Scientist: The target is a MaoC-like domain protein from the Terrabacteria group: MTRVQIARYAGAVGDFNPIHVDEEFARAAGLPSVIAHGPLTLTLVIDALISQLGTGTLRRFDARLRAPVLPGDVLTVVPTGDVVEIRTGAGKVVATANVVVENP

The starting design is an 84-residue minibinder: GIYMKLERIYEVKVNDEKYLAKLIYEKDGDFDEYISLEMLDKVPPNKAFALIFFVYVAALLGKPIFNLRLDDGSKVRIEFTRLN

Predicted structure:
């Protein structure tokens, strides 16, 4: 995750909440830096969830965000059974996502 | 922290195509968020994930319309109408 990715995403969707773009604001809020947008982080699971969906019909998408993602975090997408995890380099799970498939 | 739960039904219009979806959003504290998007209409897999992320952003920002310009110069309009 990089500051450039966060800045591009902010512009693309129009989410300029200062927690994402203003380092002084983020530090005043008790964070080490600006943080990534939740939806930006979740874009990393798309390919894994497409694989899980296969040729089925999407019934439901579920996601959970459990920790902030910082610039410099190296994120790994880890499929674990029916759930896809996003982990930092230290192994911390920062997000999970899954699909529920409706088959004919 | 602050607990919040939203349940909303959207009509999602992608150019001329309409889909019904139910969003559940829960927040417990600053960094514990749950998002659930249930498709009430049948949606092709290649469109479903684009809709998922824009419904989440629409709910988060209160922004009902997104006009996107793709790399090939084509335009996509996504409109969210809250039904409840």
């Amino acid at each position: 995750m990089t500051r450039v990715q966060i800045a591009r995403y902010a512009g693309a969707v129009g989410d300029f909440n200062p927690i994402h773009v203003d380092e002084e604001f983020a530090r005043a809020a008790g964070l080490p830096s600006v943080i990534a947008h939740g939806p930006l982080t979740l874009t990393l699971v798309i390919d894994a969830l497409i694989s899980q969906l296969g040729t089925g019909t999407l019934r439901r998408f579920d996601a959970r965000l459990r920790a902030p993602v910082l610039p410099g975090d190296v994120l790994t997408v880890v499929p674990t059974g029916d759930v896809v995890e996003i982990r930092t380099g230290a192994g911390k799970v920062v997000a999970t996502a899954n699909v529920v498939v409706e088959n004919p | 922290g602050i607990y919040m739960k939203l349940e909303r039904i959207y009509e999602v219009k992608v150019n001329d195509e309409k889909y019904l979806a139910k969003l559940i959003y829960e927040k417990d504290g600053d960094f514990d968020e749950y998002i659930s998007l249930e498709m009430l209409d049948k949606v092709p897999p290649n469109k479903a994930f684009a809709l998922i992320f824009f419904v989440y952003v629409a709910a988060l920002l209160g922004k009902p319309i997104f006009n996107l310009r793709l790399d090939d110069g084509s335009k996509v309009r996504i409109e969210f109408t809250r039904l409840n």

How does it sit?

Colleague: All the structures and binding changes here are predictions, not measurements. The binder's third strand pairs with a target strand, joining the backbones of E33, I35, L37 and M39 to target L65, A63, F61 and R59. Alongside, the binder's helix lays F49, I52, F53, Y56 and V57 over a largely hydrophobic surface that includes target P39, L42, I46 and F61.

Scientist: What does E38D+M39D do on that binder strand?

Colleague: E38 grazes target R59 and R60, while M39 touches target L58 besides pairing with R59. The mutant ranks level with its parent, the starting design. D38 meets target R60, and D39 loses the backbone bond, but binder L40 takes over M39's contacts, which may compensate.

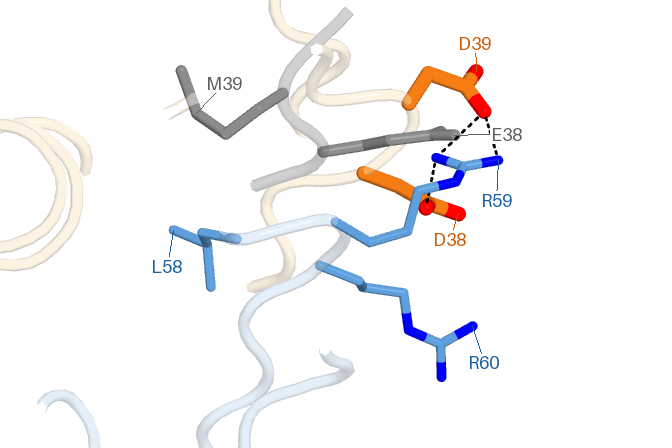
E38D+M39D near target L58, R59 and R60, with old side chains gray, new ones orange and target residues blue. Dashes in these pictures mark polar contacts in a single prediction; some don't hold up in repeat predictions, and the text doesn't count them.

Scientist: And Y34F+A50R?

Colleague: Y34 hydrogen-bonds to target D62 and lies against R64; A50, on the helix, has no lasting contact. Predicted binding is about the same. F34 still touches target D62 without the hydroxyl, suggesting that bond is dispensable, and R50 finds no steady partner.

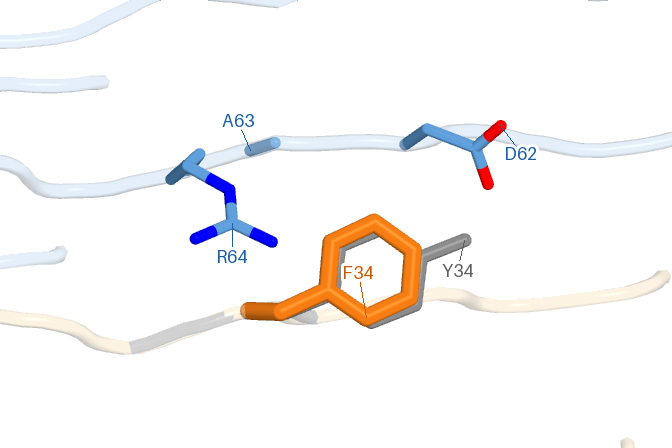
Y34F beside target D62, A63 and R64.

Scientist: What about I35N+Y56G?

Colleague: I35 pairs with target A63, and Y56 covers target P39, L42 and L65. This mutant is predicted to bind more weakly. N35 keeps the backbone bond, but glycine loses the ring's contacts. Asparagine's low strand preference may compound that loss, though neither mutation is isolated.

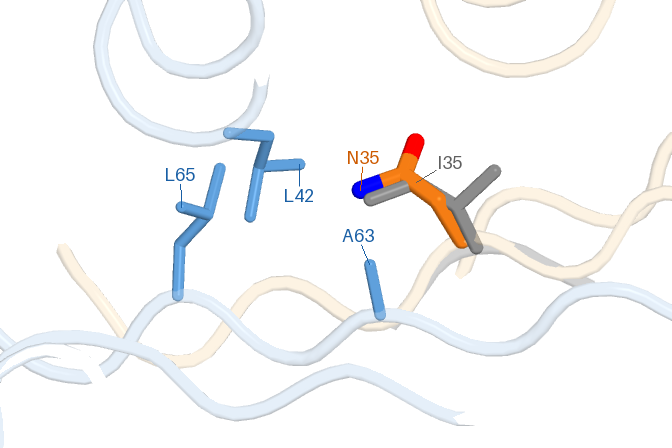
I35N near target L42, A63 and L65.

Scientist: How does F31V+Y34K fare?

Colleague: F31 reaches from a loop to target L31 and P68, and Y34 contacts target D62 and R64. The ranking hardly moves. V31 retains only target P68, and K34 sits against the like-charged target R64, so neither ring appears essential.

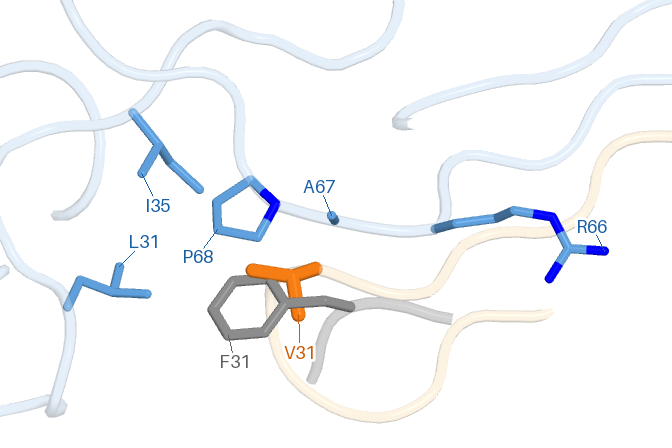
F31V with target L31, I35 and P68.

Scientist: And Y56G+V57Y, both on the helix?

Colleague: Y56 rests on target P39, L42 and L65, and V57 on target V13 and P39. The pair ranks alongside the parent. G56 makes no stable contact, but Y57 lies over target G38 and P39, perhaps partly replacing the missing ring.

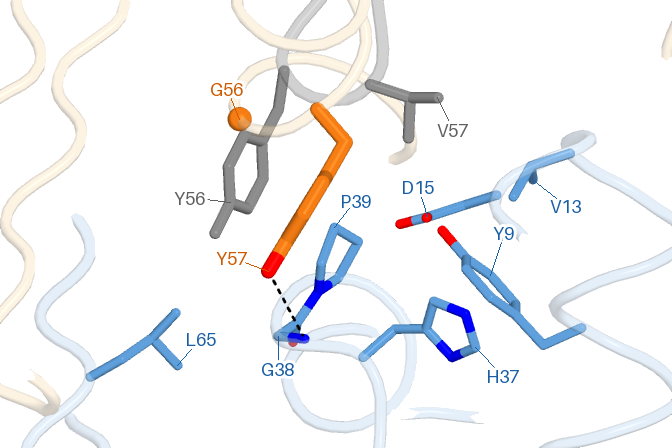
Y56G+V57Y around target V13, G38, P39 and L65.

Scientist: What happens with S36E+L60H?

Colleague: S36 hydrogen-bonds to target D62, while helix residue L60 has no steady partner. There is no clear change in rank. E36 lies against target R60 and D62, and H60 stays unengaged. Binder Y34 also loses its bond to target D62, again suggesting these bonds contribute little.

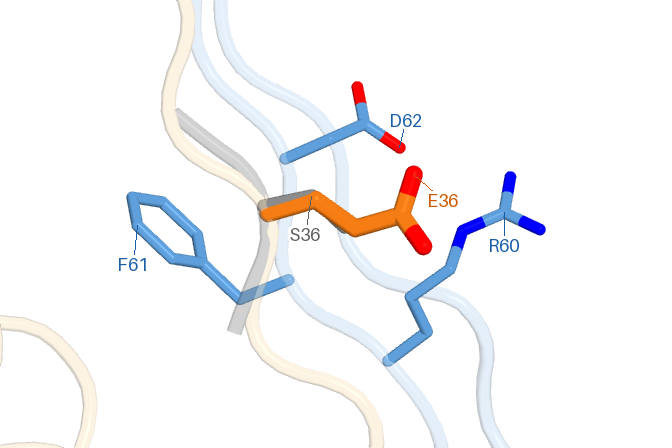
S36E beside target R60, F61 and D62.

Scientist: How about M39F+Y56G?

Colleague: M39 contacts target L58 and R59, and Y56 the patch around target P39. Predicted binding stays similar. F39 preserves methionine's contacts, while G56 has none. New contacts elsewhere, including a backbone bond from binder V43 to target L58, may offset the loss.

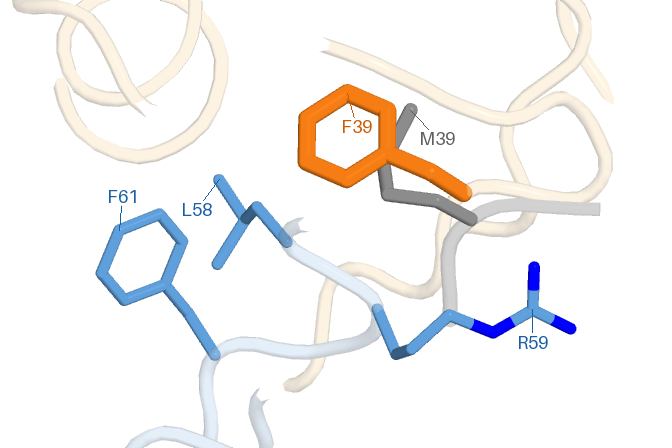
M39F near target L58, R59 and F61.

Scientist: And M39E+F66H?

Colleague: M39 leans on target L58 and pairs with R59; F66, on the fourth strand, has no persistent contact. The mutant ranks lower. E39 keeps the backbone bond but leaves target L58 to binder L40, H66 brushes target V13, and binder P45 and F49 lose target L53. Since the M39D mutant holds its rank, charge at 39 alone is a poor explanation, and the cause is unclear.

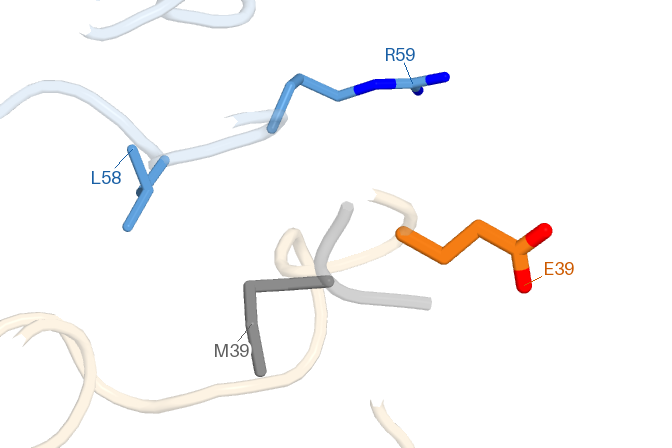
M39E beside target L58 and R59.

Scientist: What does M39F+V57N give?

Colleague: M39 meets target L58 and R59, and V57 touches target V13 and P39. It ranks much like the parent. F39 keeps both partners, while N57 exchanges target P39 for a hydrogen bond to target Y9, plausibly an even trade.

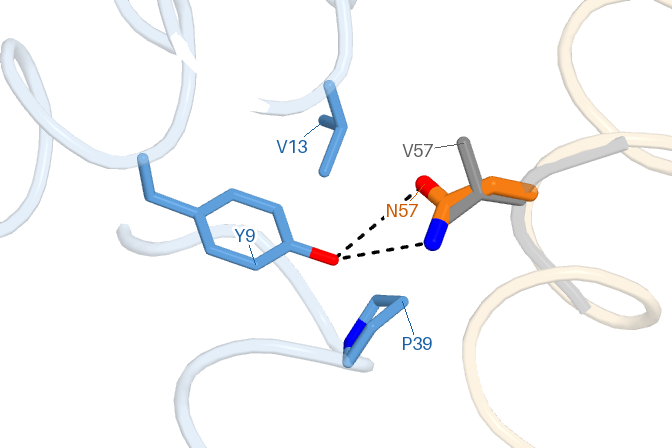
V57N among target Y9, V13 and P39.

Scientist: And I35F+Y56E?

Colleague: I35 supplies a backbone bond to target A63, and Y56 spans target P39, L42 and L65. The rank is essentially unchanged. E56 holds only target P39, but F35 keeps the bond and reaches target L42 and L65. The strand seems to cover what the helix gives up.

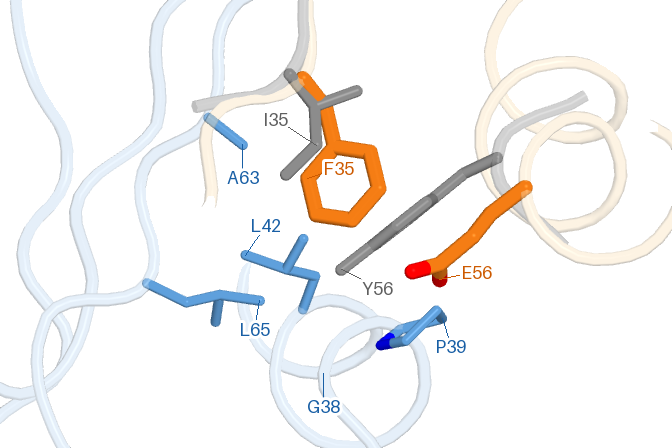
I35F+Y56E around target P39, L42, A63 and L65.

Scientist: What about the strand neighbors, E33D+Y34Q?

Colleague: E33 pairs with and touches target L65, while Y34 contacts target D62 and R64. Expected binding is comparable. D33 keeps both interactions and Q34 retains target R64, consistent with the backbone mattering more than these side-chain differences.

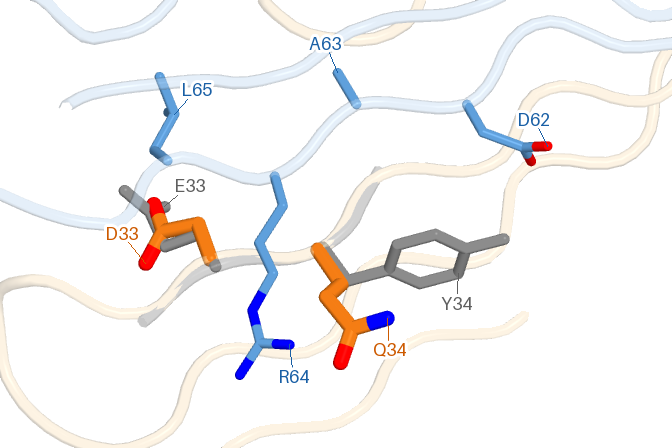
E33D+Y34Q along target D62, A63, R64 and L65.

Scientist: How does M4I+I35P come out?

Colleague: M4, on the first strand, has no stable target contact; I35 pairs with target A63. This mutant ranks far worse. Neither new residue holds a contact, and binder Y34 loses its bond to target D62. Proline lacks the amide hydrogen used in strand pairing, making it the likelier cause, although M4I could affect the fold.

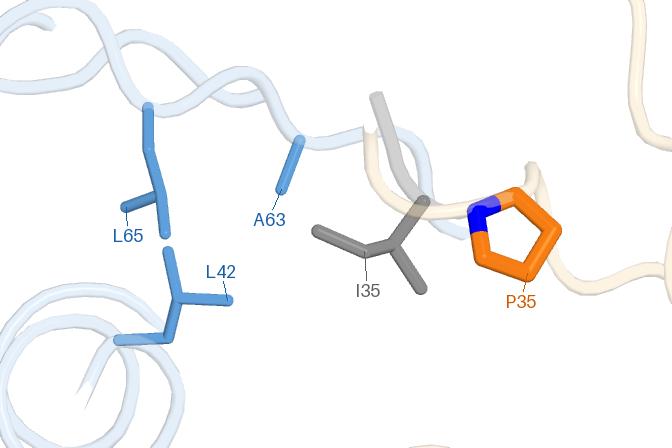
I35P near target L42, A63 and L65.

Scientist: And I35R+M39F?

Colleague: The old residues pair with target A63 and R59, with M39 also against target L58. Predicted binding barely changes. Those contacts survive, and R35 reaches target P39. Even a charged side chain seems acceptable at 35, perhaps because arginine has a long nonpolar stem.

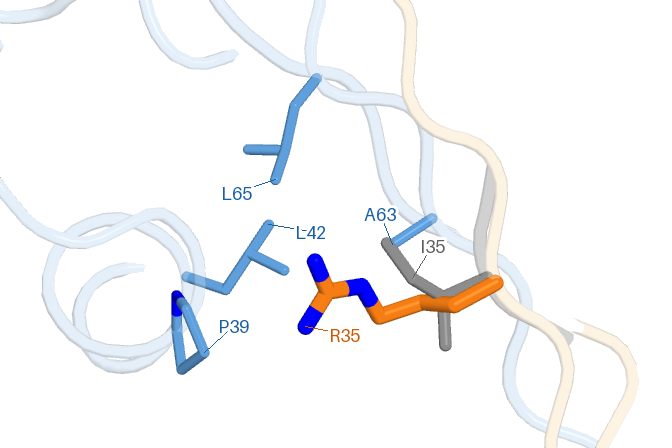
I35R with target P39, L42, A63 and L65.

Scientist: What comes of M39F+I52V?

Colleague: M39 sits at target L58 and R59, and I52 reaches from the helix to target F61. The mutant ranks neither clearly higher nor lower. Both replacements keep those contacts, suggesting some latitude in hydrophobic size.

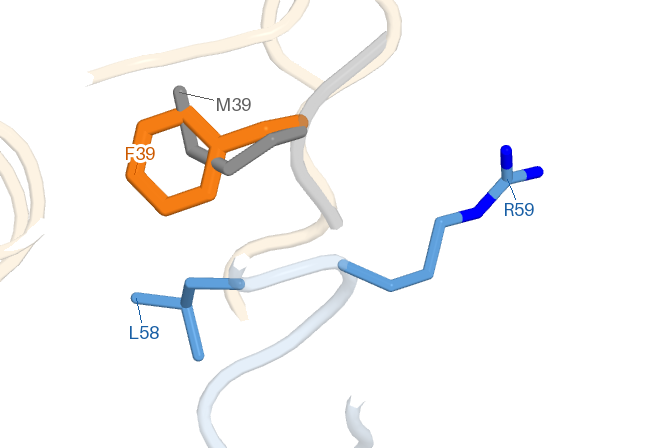
M39F beside target L58 and R59.

Scientist: And I35Q+V57N?

Colleague: I35 bonds to target A63, and V57 rests on target V13 and P39. It roughly ties with the parent, still the starting design. Q35 keeps the bond and settles against target F61 and A63, possibly balancing N57's loss of target P39.

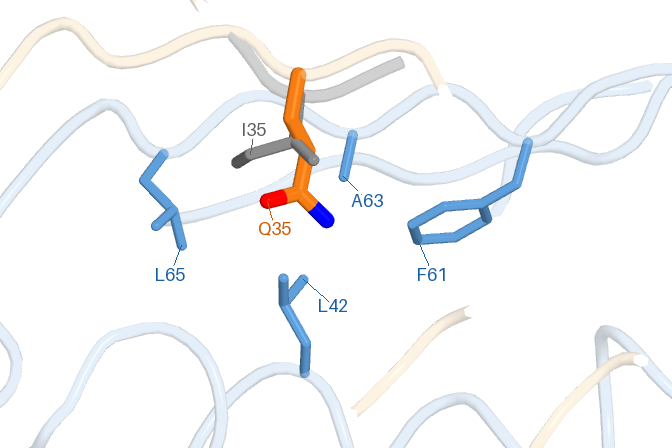
I35Q among target L42, F61, A63 and L65.

Scientist: What about K42D+L61E?

Colleague: Loop residue K42 touches target T57, and helix residue L61 touches target D15. The prediction is much the same. D42 forms a salt bridge with target R59 but approaches target E102, while E61 sits beside the acidic target D15. Attraction and repulsion may cancel.

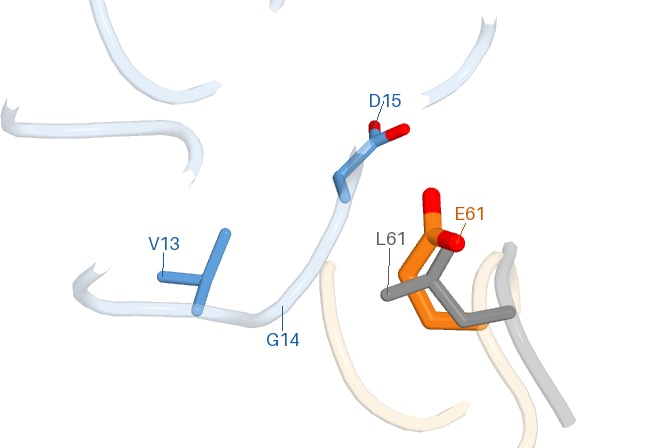
L61E near target V13, G14 and D15.

Scientist: How does E33V+A50K fare?

Colleague: E33 pairs with and touches target L65, and A50 has no steady partner. The mutant is predicted to bind far more tightly and becomes the parent. V33 keeps the backbone bond, while K50 lies along target T43 and I46 and forms a salt bridge with D47. The binder shifts, bringing its I35 onto target P39 and L42 and taking its M39 and A48 off target L58.

Lysine's nonpolar stem and charged tip plausibly suit that site, and valine favors strands. Neither mutation can take sole credit, and the earlier A50R mutant suggests positive charge alone is insufficient.

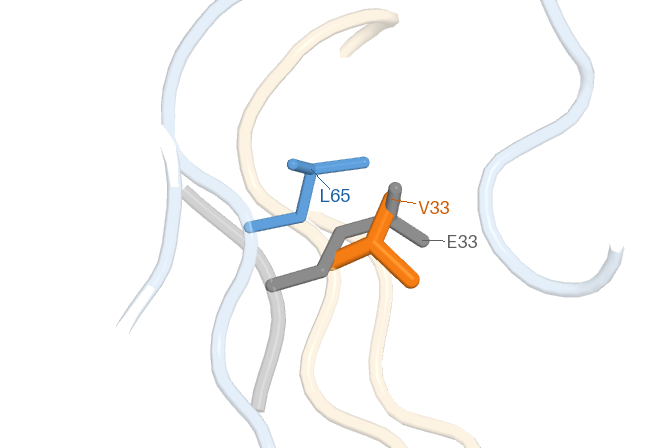
E33V beside target L65.

Scientist: On that parent, what does F54Y+Y56G do?

Colleague: Here helix residue F54 touches target Y9, A12 and T43, its backbone hydrogen-bonding to Y9, while Y56 no longer has a lasting contact. The mutant ranks higher, and both mutations carry forward. Y54 keeps those contacts except target A12, G56 makes none, and binder D71 gains a salt bridge with target R8. Removing Y56 probably costs little in this pose, and the bridge may help, but the local contacts don't explain the gain.

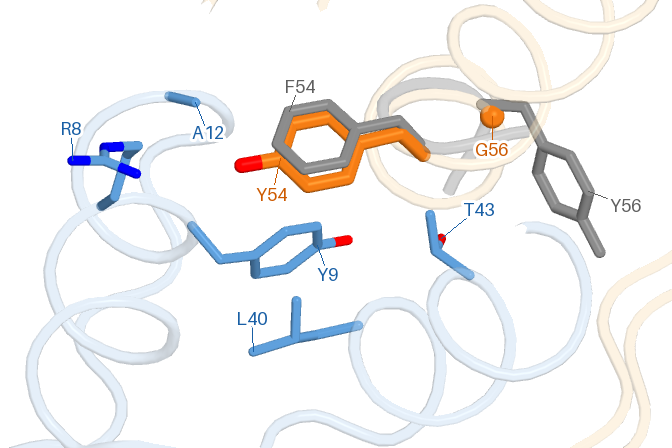
F54Y+Y56G with target R8, Y9, A12 and T43.

Scientist: And Y34K+K63R?

Colleague: Y34 now lies across target D62, A63 and R64, while loop residue K63 skims target A12, V13 and G14. The ranking stays about level, so the parent stands. R63 hydrogen-bonds to the backbone of target A12, but K34 sits by the positive target R64, and salt bridges from binder E26 to target R64 and binder D32 to target R66 disappear. These effects may offset each other.

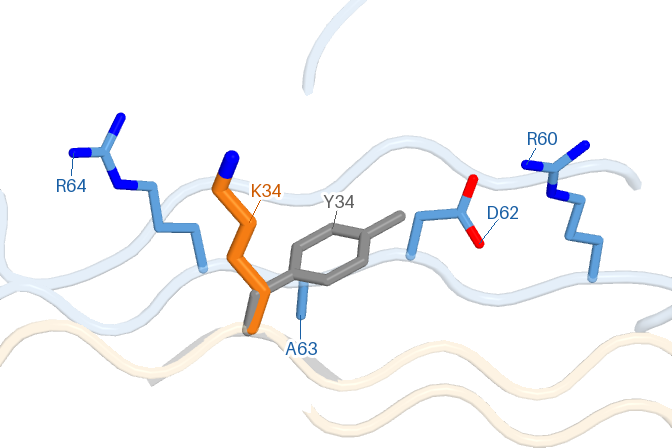
Y34K near target R60, D62, A63 and R64.

Scientist: Which design is best overall?

Colleague: The one carrying E33V+A50K+F54Y+Y56G, which ranks far better than the start and has a confidently predicted interface: GIYMKLERIYEVKVNDEKYLAKLIYEKDGDFDVYISLEMLDKVPPNKAFKLIFYVGVAALLGKPIFNLRLDDGSKVRIEFTRLN

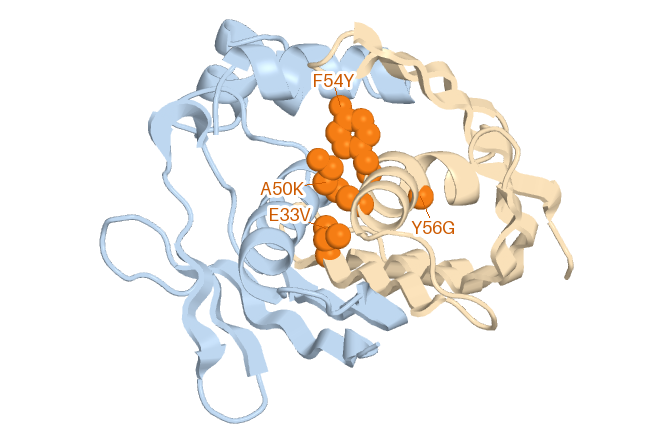
The final complex, with the target pale blue, the binder pale orange and side chains that differ from the start as orange spheres.

Scientist: So what does this target want from a binder?

Colleague: The predictions favor a strand paired through binder positions 33, 35, 37 and 39 with target L65, A63, F61 and R59. Side chains there can vary, though the best design has strand-friendly V33 and I35. Around them, acidic binder residues E26, D32 and E38 meet target arginines 60, 64 and 66, and binder D71 meets target R8.

On the helix, they favor aromatic F49 and F53 against target I46 and F61, Y54 against target Y9 and T43, and a lysine at 50 reaching target D47. In that pose, binder position 56 needs no large side chain. Above all, they argue against interrupting the paired strand with proline, and also against the combinations I35N+Y56G and M39E+F66H. An added hydrogen bond or salt bridge brings no clear predicted gain when it comes with lost contacts or neighboring like charges.